# Mutating a minibinder against a RidA family protein

The site on this RidA family protein posed a problem of mixed chemistry. An exposed strand edge offered backbone hydrogen bonds, but its side chains interspersed leucine, valine and isoleucine with threonines and lysines, and a partly polar helix lay alongside. A binder had to pair with the strand while accommodating all of these.

The target sequence was: MTLTTKVKISSGGAYESVFGYSRAVKADNQLHISGTCATPDFEKADAYEQTKSIMNTIASVIQQADMEMEDVVRTVVYVRDINDAEKVAKAHLETFGTIRPASTIVQVDSMLRTWQRVEIETYAIR

The starting design, a 65-residue minibinder, was: GNANLSPEAEREIEEAQAAGQGASLRKKAELAVAVARKHSEVKEITFDFLVDGKPHSQTFEFTRN

The predicted pose of the binder on its target:
């Protein structure tokens, strides 16, 4: 008999039960972090500052999962306006400059919160 | 959800939850797996905690083949 485990990590977000999602899911050596936006106190911040907020949240989730930022293998970056790509890239480089995960950056037509400029999905493997 | 838990499984889940207070995810996994190996009816074990006053949880789900 083989026993495998999956762990669902919740941050208590109000919409987790409404939309049926977790902050993150870890299955053995793979961590899947849900799309993350800046915290609300960054509502009026530019894309650089919103991305820094996102990176702080991602780092916290990775720590809770007993992993390290060095384990990140992929980010998928969604922007409201592709002209923000340079600001997002600056923050992404500051976080991942030595780690260098696979990455995608694309513009999307809308995001759940009208004020958010950036949303990032993150994937880690140990 | 768990269904039809034996009293022994219920007690061991509660003991694991108590022992996991403040523990790393790795330690919680060890505690949860130990219970799941002994009690095949256990489908999941949840550890609840607070971060800055907000509820967080880590739920271990088990698949048996």
């Amino acid at each position: 008999m083989t026993l495998t485990t999956k762990v669902k990590i919740s941050s208590g977000g109000a919409y987790e039960s409404v939309f049926g999602y977790s902050r993150a899911v870890k299955a053995d050596n793979q961590l899947h972090i849900s799309g993350t936006c800046a915290t609300p106190d960054f509502e009026k911040a530019d894309a650089y500052e919103q991305t820094k907020s996102i990176m702080n949240t991602i780092a916290s989730v990775i720590q809770q999962a007993d992993m390290e930022m060095e384990d990140v293998v992929r980010t998928v970056v969604y922007v409201r306006d592709i002209n923000d790509a340079e600001k997002v890239a600056k923050a992404h480089l500051e976080t991942f400059g030595t780690i260098r995960p696979a990455s995608t950056i694309v513009q999307v037509d809308s995001m759940l919160r009208t004020w958010q400029r950036v949303e990032i999905e993150t994937y880690a493997i140990r | 959800g768990n269904a039809n838990l034996s009293p022994e499984a219920e007690r061991e889940i509660e003991e694991a939850q108590a022992a996991g207070q403040g523990a790393s995810l790795r330690k919680k996994a060890e505690l949860a797996v130990a219970v799941a190996r002994k009690h095949s009816e256990v489908k999941e074990i949840t550890f609840d905690f607070l971060v800055d006053g907000k509820p967080h949880s880590q739920t271990f789900e088990f698949t048996r083949n």

All structures and binding effects described here were computed, and none was measured.

In the starting model, the binder's second strand ran along the target from Thr2 to Gly12, and its second helix reached target Leu3, Val7, Ala65 and Asp66. Each variant was made from the best binder so far, the baseline, and compared with it.

1. T59D+E61D was predicted to leave the complex about as stable as before. Both positions lay on the binder's pairing strand and kept their backbone hydrogen bonds. Asp61 retained the salt bridge to target Lys8 and Asp59 added another, but the extra charge pairing brought no evident gain, and the baseline stood.

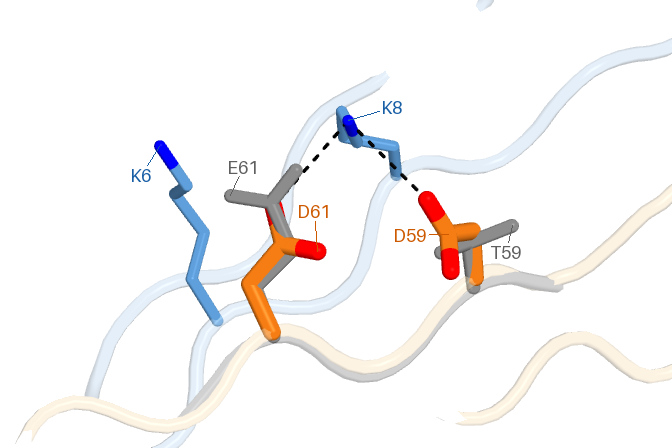
T59D+E61D is shown beside target Lys6 and Lys8, with old side chains gray, new ones orange and target residues blue. Only one of the repeated predictions is pictured each time, with dashes for its possible hydrogen bonds; the text goes by what most predictions agree on, which may be fewer bonds.

2. Given R37V+P55H+T59W, the binder was expected to bind worse. On its helix, Arg37 had rested against target Leu3, which the shorter valine scarcely reached. His55 and Trp59 preserved the strand pairing, and the tryptophan lay against target Lys8. Uncovering the leucine may have been the cost, though the three mutations were not separated.

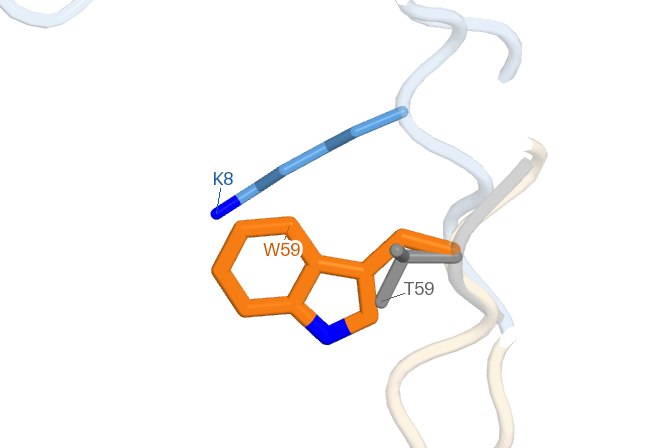
T59W is shown with target Lys8.

3. Predicted binding after S24N+E61D was stronger. Binder Asn24, in a loop, only grazed target Asp66, as the serine had. Asp61 kept the salt bridge to target Lys8, while binder Thr59 took over the packing against that lysine. These small shifts did not explain the gain. Both mutations passed into the new baseline.

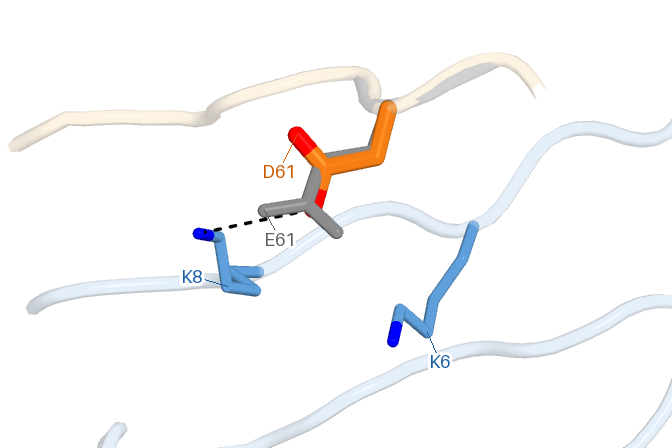
E61D is shown with target Lys6 and Lys8.

4. The computed effect of N24S+N65H on affinity was detrimental. At the binder's C-terminus, His65 kept the backbone bond to target Thr2 and added a hydrogen bond to target Thr4, while position 24 stayed at the fringe of the interface. Nothing in the contacts accounted for the loss, and the variant was dropped.

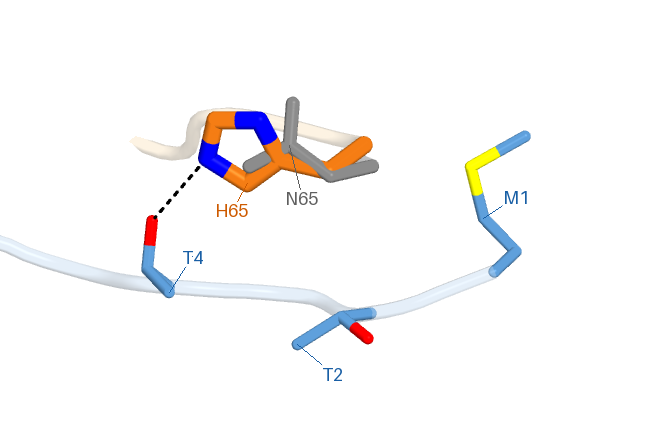
N65H is shown with target Met1, Thr2 and Thr4.

5. The L25M+Q58M+N65H variant, modelled with the target, was seemingly a stronger binder. Met25, on the binder's helix, kept leucine's contacts with target Val7 and Ala65 and extended to Ile9 and Asp66. Binder Met58 settled against target Gln64, which Gln58 had only brushed, and binder Phe49 joined it, although Thr59 lost its packing against target Lys8. His65 kept the backbone pairing. The flexible, nonpolar methionines plausibly filled the space between the target's strand and helix better, but no single mutation could be credited. All three were carried forward.

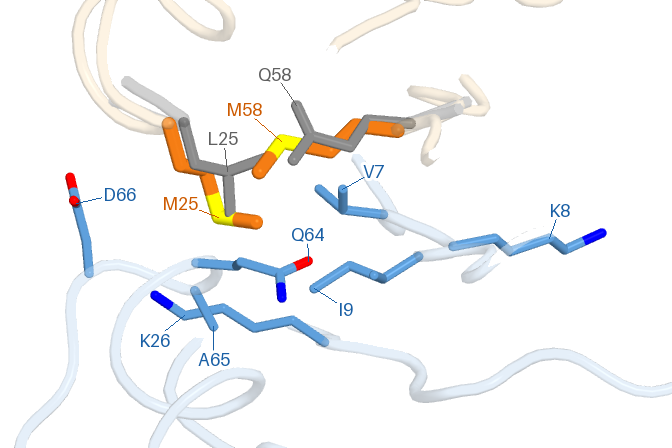
L25M+Q58M is shown with target residues including Val7, Ile9, Gln64, Ala65 and Asp66.

6. R26P+F60H was predicted to destabilize the complex severely, and no reliable binding arrangement emerged. In the baseline, binder Arg26 had made a backbone hydrogen bond to target Asp66, and Phe60 had covered target Thr5 and Val7. Proline lacks an amide hydrogen and histidine is more polar than phenylalanine, so either could have been responsible.

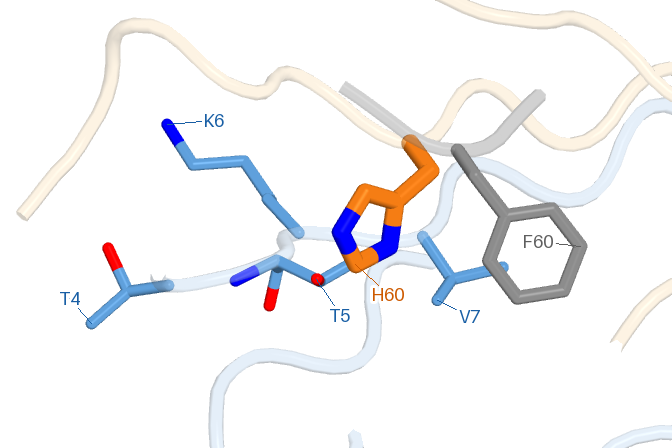
F60H is shown superimposed on the baseline's pose, beside target Thr4, Thr5, Lys6 and Val7.

7. With V33E+R37D+V51N, the binder was expected to bind much as before. On its helix, Glu33 gained packing against target Leu3 and a hydrogen bond to target Thr5, while position 37 remained marginal. On its first strand, Asn51 exchanged valine's contact with target Gln64 for a hydrogen bond to target Ser60. The new polar bonds may only have repaid the cost of shedding water. The baseline was kept.

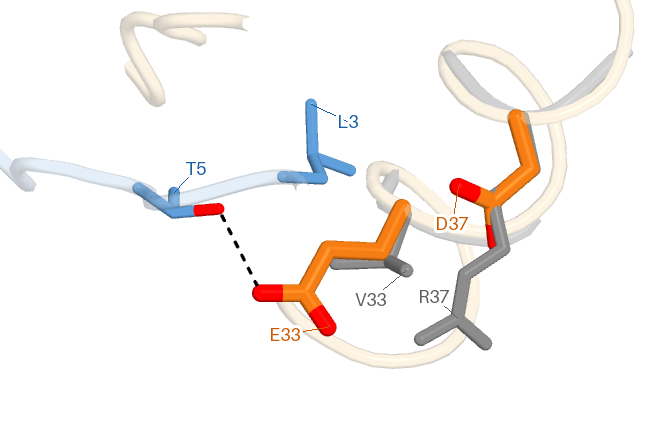
V33E+R37D is shown with target Leu3 and Thr5.

8. Modelled binding after M25I+A36I was far weaker, and the binder could not be placed with confidence. Met25 had spanned the target's strand and helix, whereas Ala36 had hardly met target Leu3. Isoleucine branches close to the backbone and might have fitted poorly at either helical position.

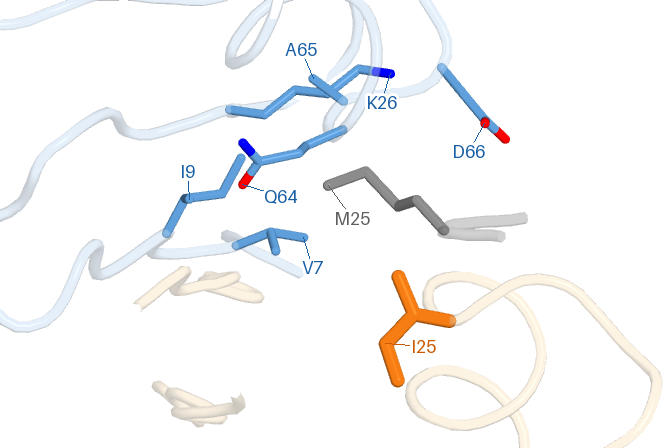
M25I is shown superimposed on the baseline's pose, near target Val7, Ile9, Ala65 and Asp66.

9. The effect of R26A+F60G+F62I on predicted affinity was strongly detrimental, leaving no dependable model of the complex. Binder Phe60 and Phe62 had together covered target Leu3, Thr5 and Val7. Removing both rings probably stripped that cover, and glycine may also have loosened the strand. The share due to R26A was unknown.

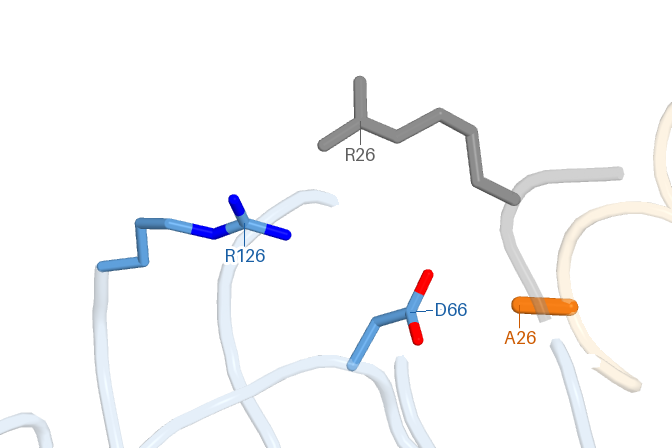
R26A is shown superimposed on the baseline's pose, with target Asp66 and Arg126.

10. The N24S+H56N+H65Q variant seemed, as modelled, no different in binding. Binder Ser24 lost most of the contact that Asn24 had by then made with target Asp66. Asn56 still lay against target Ser10 and Ser11, and Gln65 still paired with target Thr2, suggesting that the ends of the strand tolerated other polar side chains. The baseline did not change.

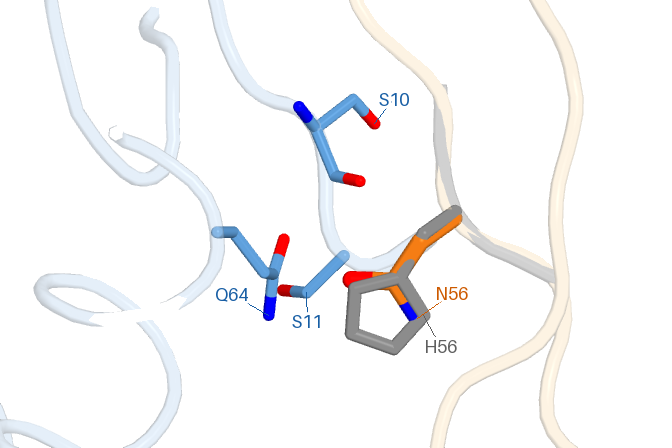
H56N is shown with target Ser10, Ser11 and Gln64.

11. M25H destabilized the predicted complex. Histidine still met target Val7, Ala65 and Asp66 but no longer reached Ile9. Binder Met58 gained contact with target Val7, but binder Asn24 and Arg26 lost their hold on target Asp66, as did Phe49 on target Gln64. A rigid, polar ring apparently suited this largely nonpolar patch less well than methionine.

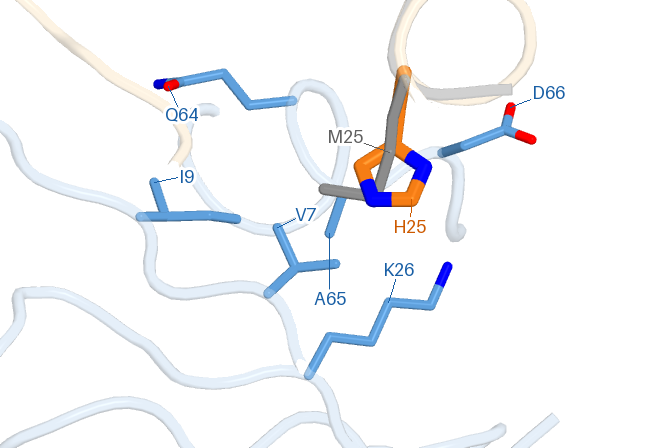
M25H is shown with target residues including Val7, Ile9, Ala65 and Asp66.

12. Given F60N+F62P, the binder was expected to bind far worse, and its position on the target became uncertain. The rings over target Leu3, Thr5 and Val7 were again gone, and proline could also have distorted the pairing strand.

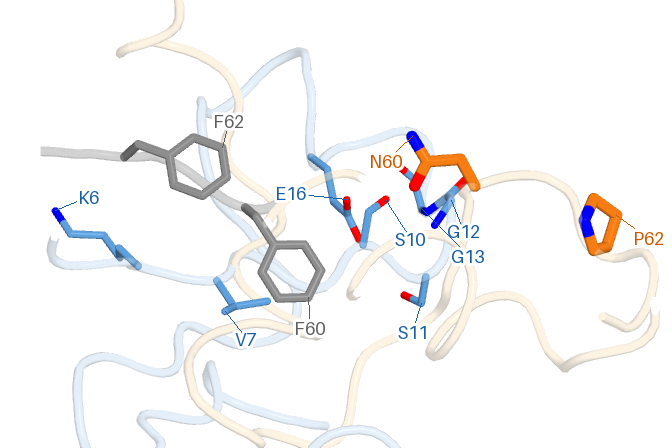
F60N+F62P is shown superimposed on the baseline's pose, with target residues including Lys6, Val7, Ser10 and Ser11.

13. Computed binding after M25V was much weaker, with no trustworthy docked structure. Here the loss belonged to binder position 25 alone. Valine was probably too short to bridge target Val7, Ile9 and Ala65, and, like isoleucine, it is branched at the beta carbon, which tends to suit a helix less well than leucine or methionine.

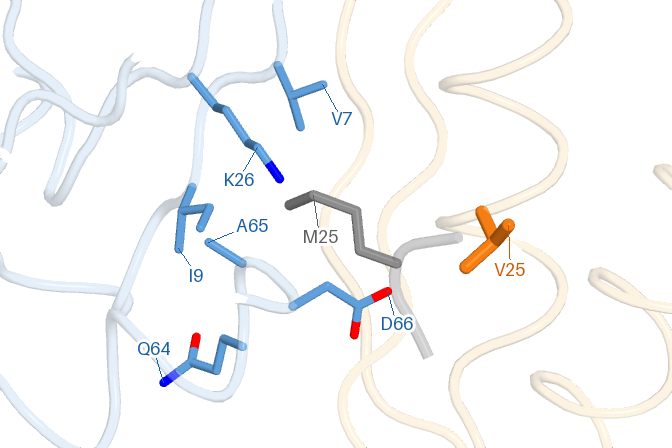
M25V is shown superimposed on the baseline's pose, near target Val7, Ile9, Ala65 and Asp66.

14. The predicted effect of D61E on affinity was beneficial. Like the aspartate, the restored glutamate paired with the backbone of target Lys6 and made both packing and a salt bridge with target Lys8. The contacts therefore did not explain the gain, though the extra methylene may have eased the geometry of the ion pair. This became the baseline.

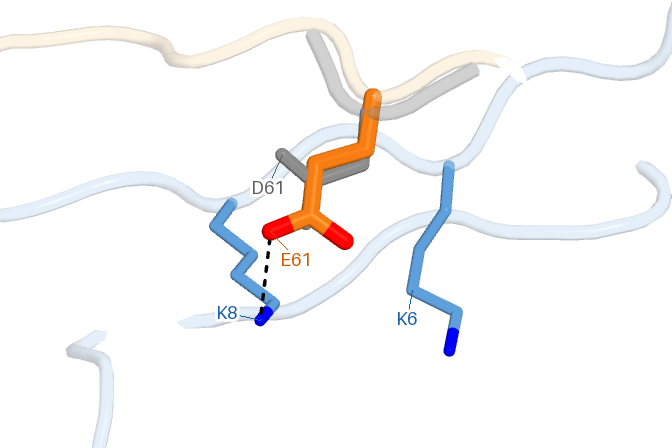
D61E is shown with target Lys6 and Lys8.

15. The R26K+S57T+E61K variant appeared in the model to be a weaker binder. Lys26 made a backbone hydrogen bond to target Asp66, and Thr57 kept the pairing with target Ser10. Lys61, however, replaced the salt bridge with a positive charge beside target Lys8. Repulsion was the likeliest cause, although it was not tested alone.

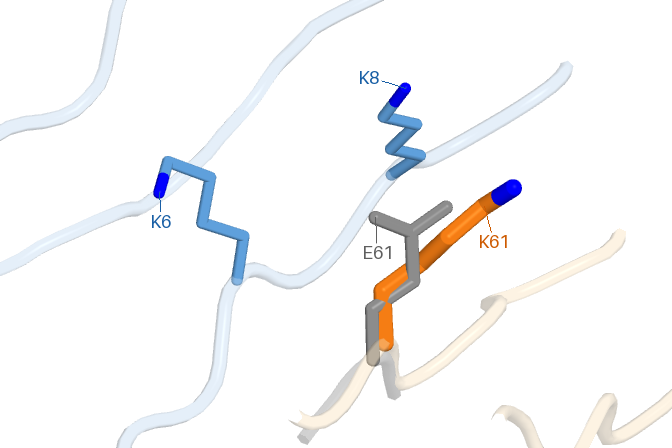
E61K is shown with target Lys6 and Lys8.

16. A36M was computed to destabilize the complex. Binder Ala36 had lightly touched target Leu3, and the larger methionine found no consistent partner on the target. So small a change in contact explained little, though the added bulk may have disturbed the packing of the binder's own helix.

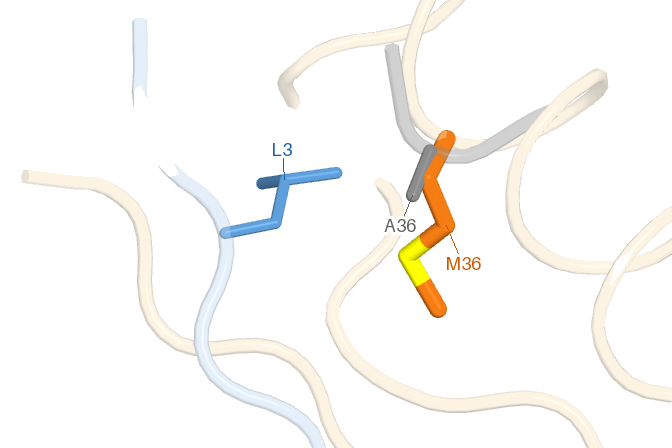
A36M is shown with target Leu3.

The best design was variant 14, which differed from the start by S24N+L25M+Q58M+N65H. It was predicted to bind far better than the starting design, through a confidently modelled interface.

Its sequence was: GNANLSPEAEREIEEAQAAGQGANMRKKAELAVAVARKHSEVKEITFDFLVDGKPHSMTFEFTRH

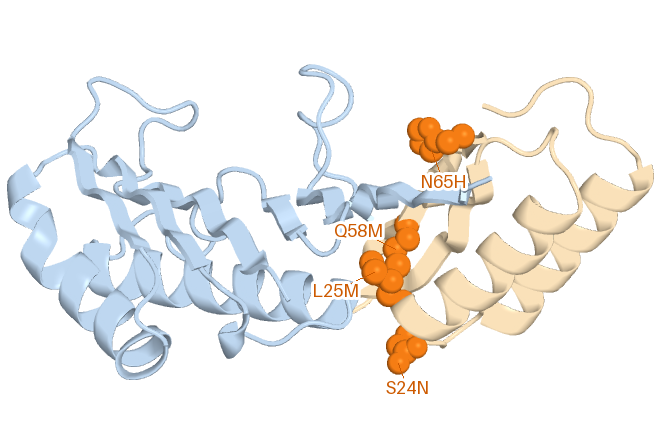
The final complex is shown with the target pale blue, the binder pale orange and the side chains that differ from the start as orange spheres.

Against this target, the predictions favored a paired strand, with binder positions 57, 59, 61, 63 and 65 bonded through their backbones to target Ser10, Lys8, Lys6, Thr4 and Thr2. They favored keeping binder Phe60 and Phe62 over target Leu3, Thr5 and Val7, although neither was mutated alone, and an acid at 61 beside target Lys8, with glutamate ahead in the direct comparison. At binder position 25 they preferred a long, flexible, nonpolar side chain, methionine, reaching target Val7, Ile9 and Ala65. The best model also gathered binder Phe49, Val51 and Met58 around target Gln64.

Extra hydrogen bonds and salt bridges brought no predicted gain in the combinations tried. The predictions argued directly against valine or histidine at binder position 25 and methionine at 36 and, from combined mutations only, against a positive charge at 61, glycine or proline at 60 and 62 respectively, and loss of the strand's phenylalanines.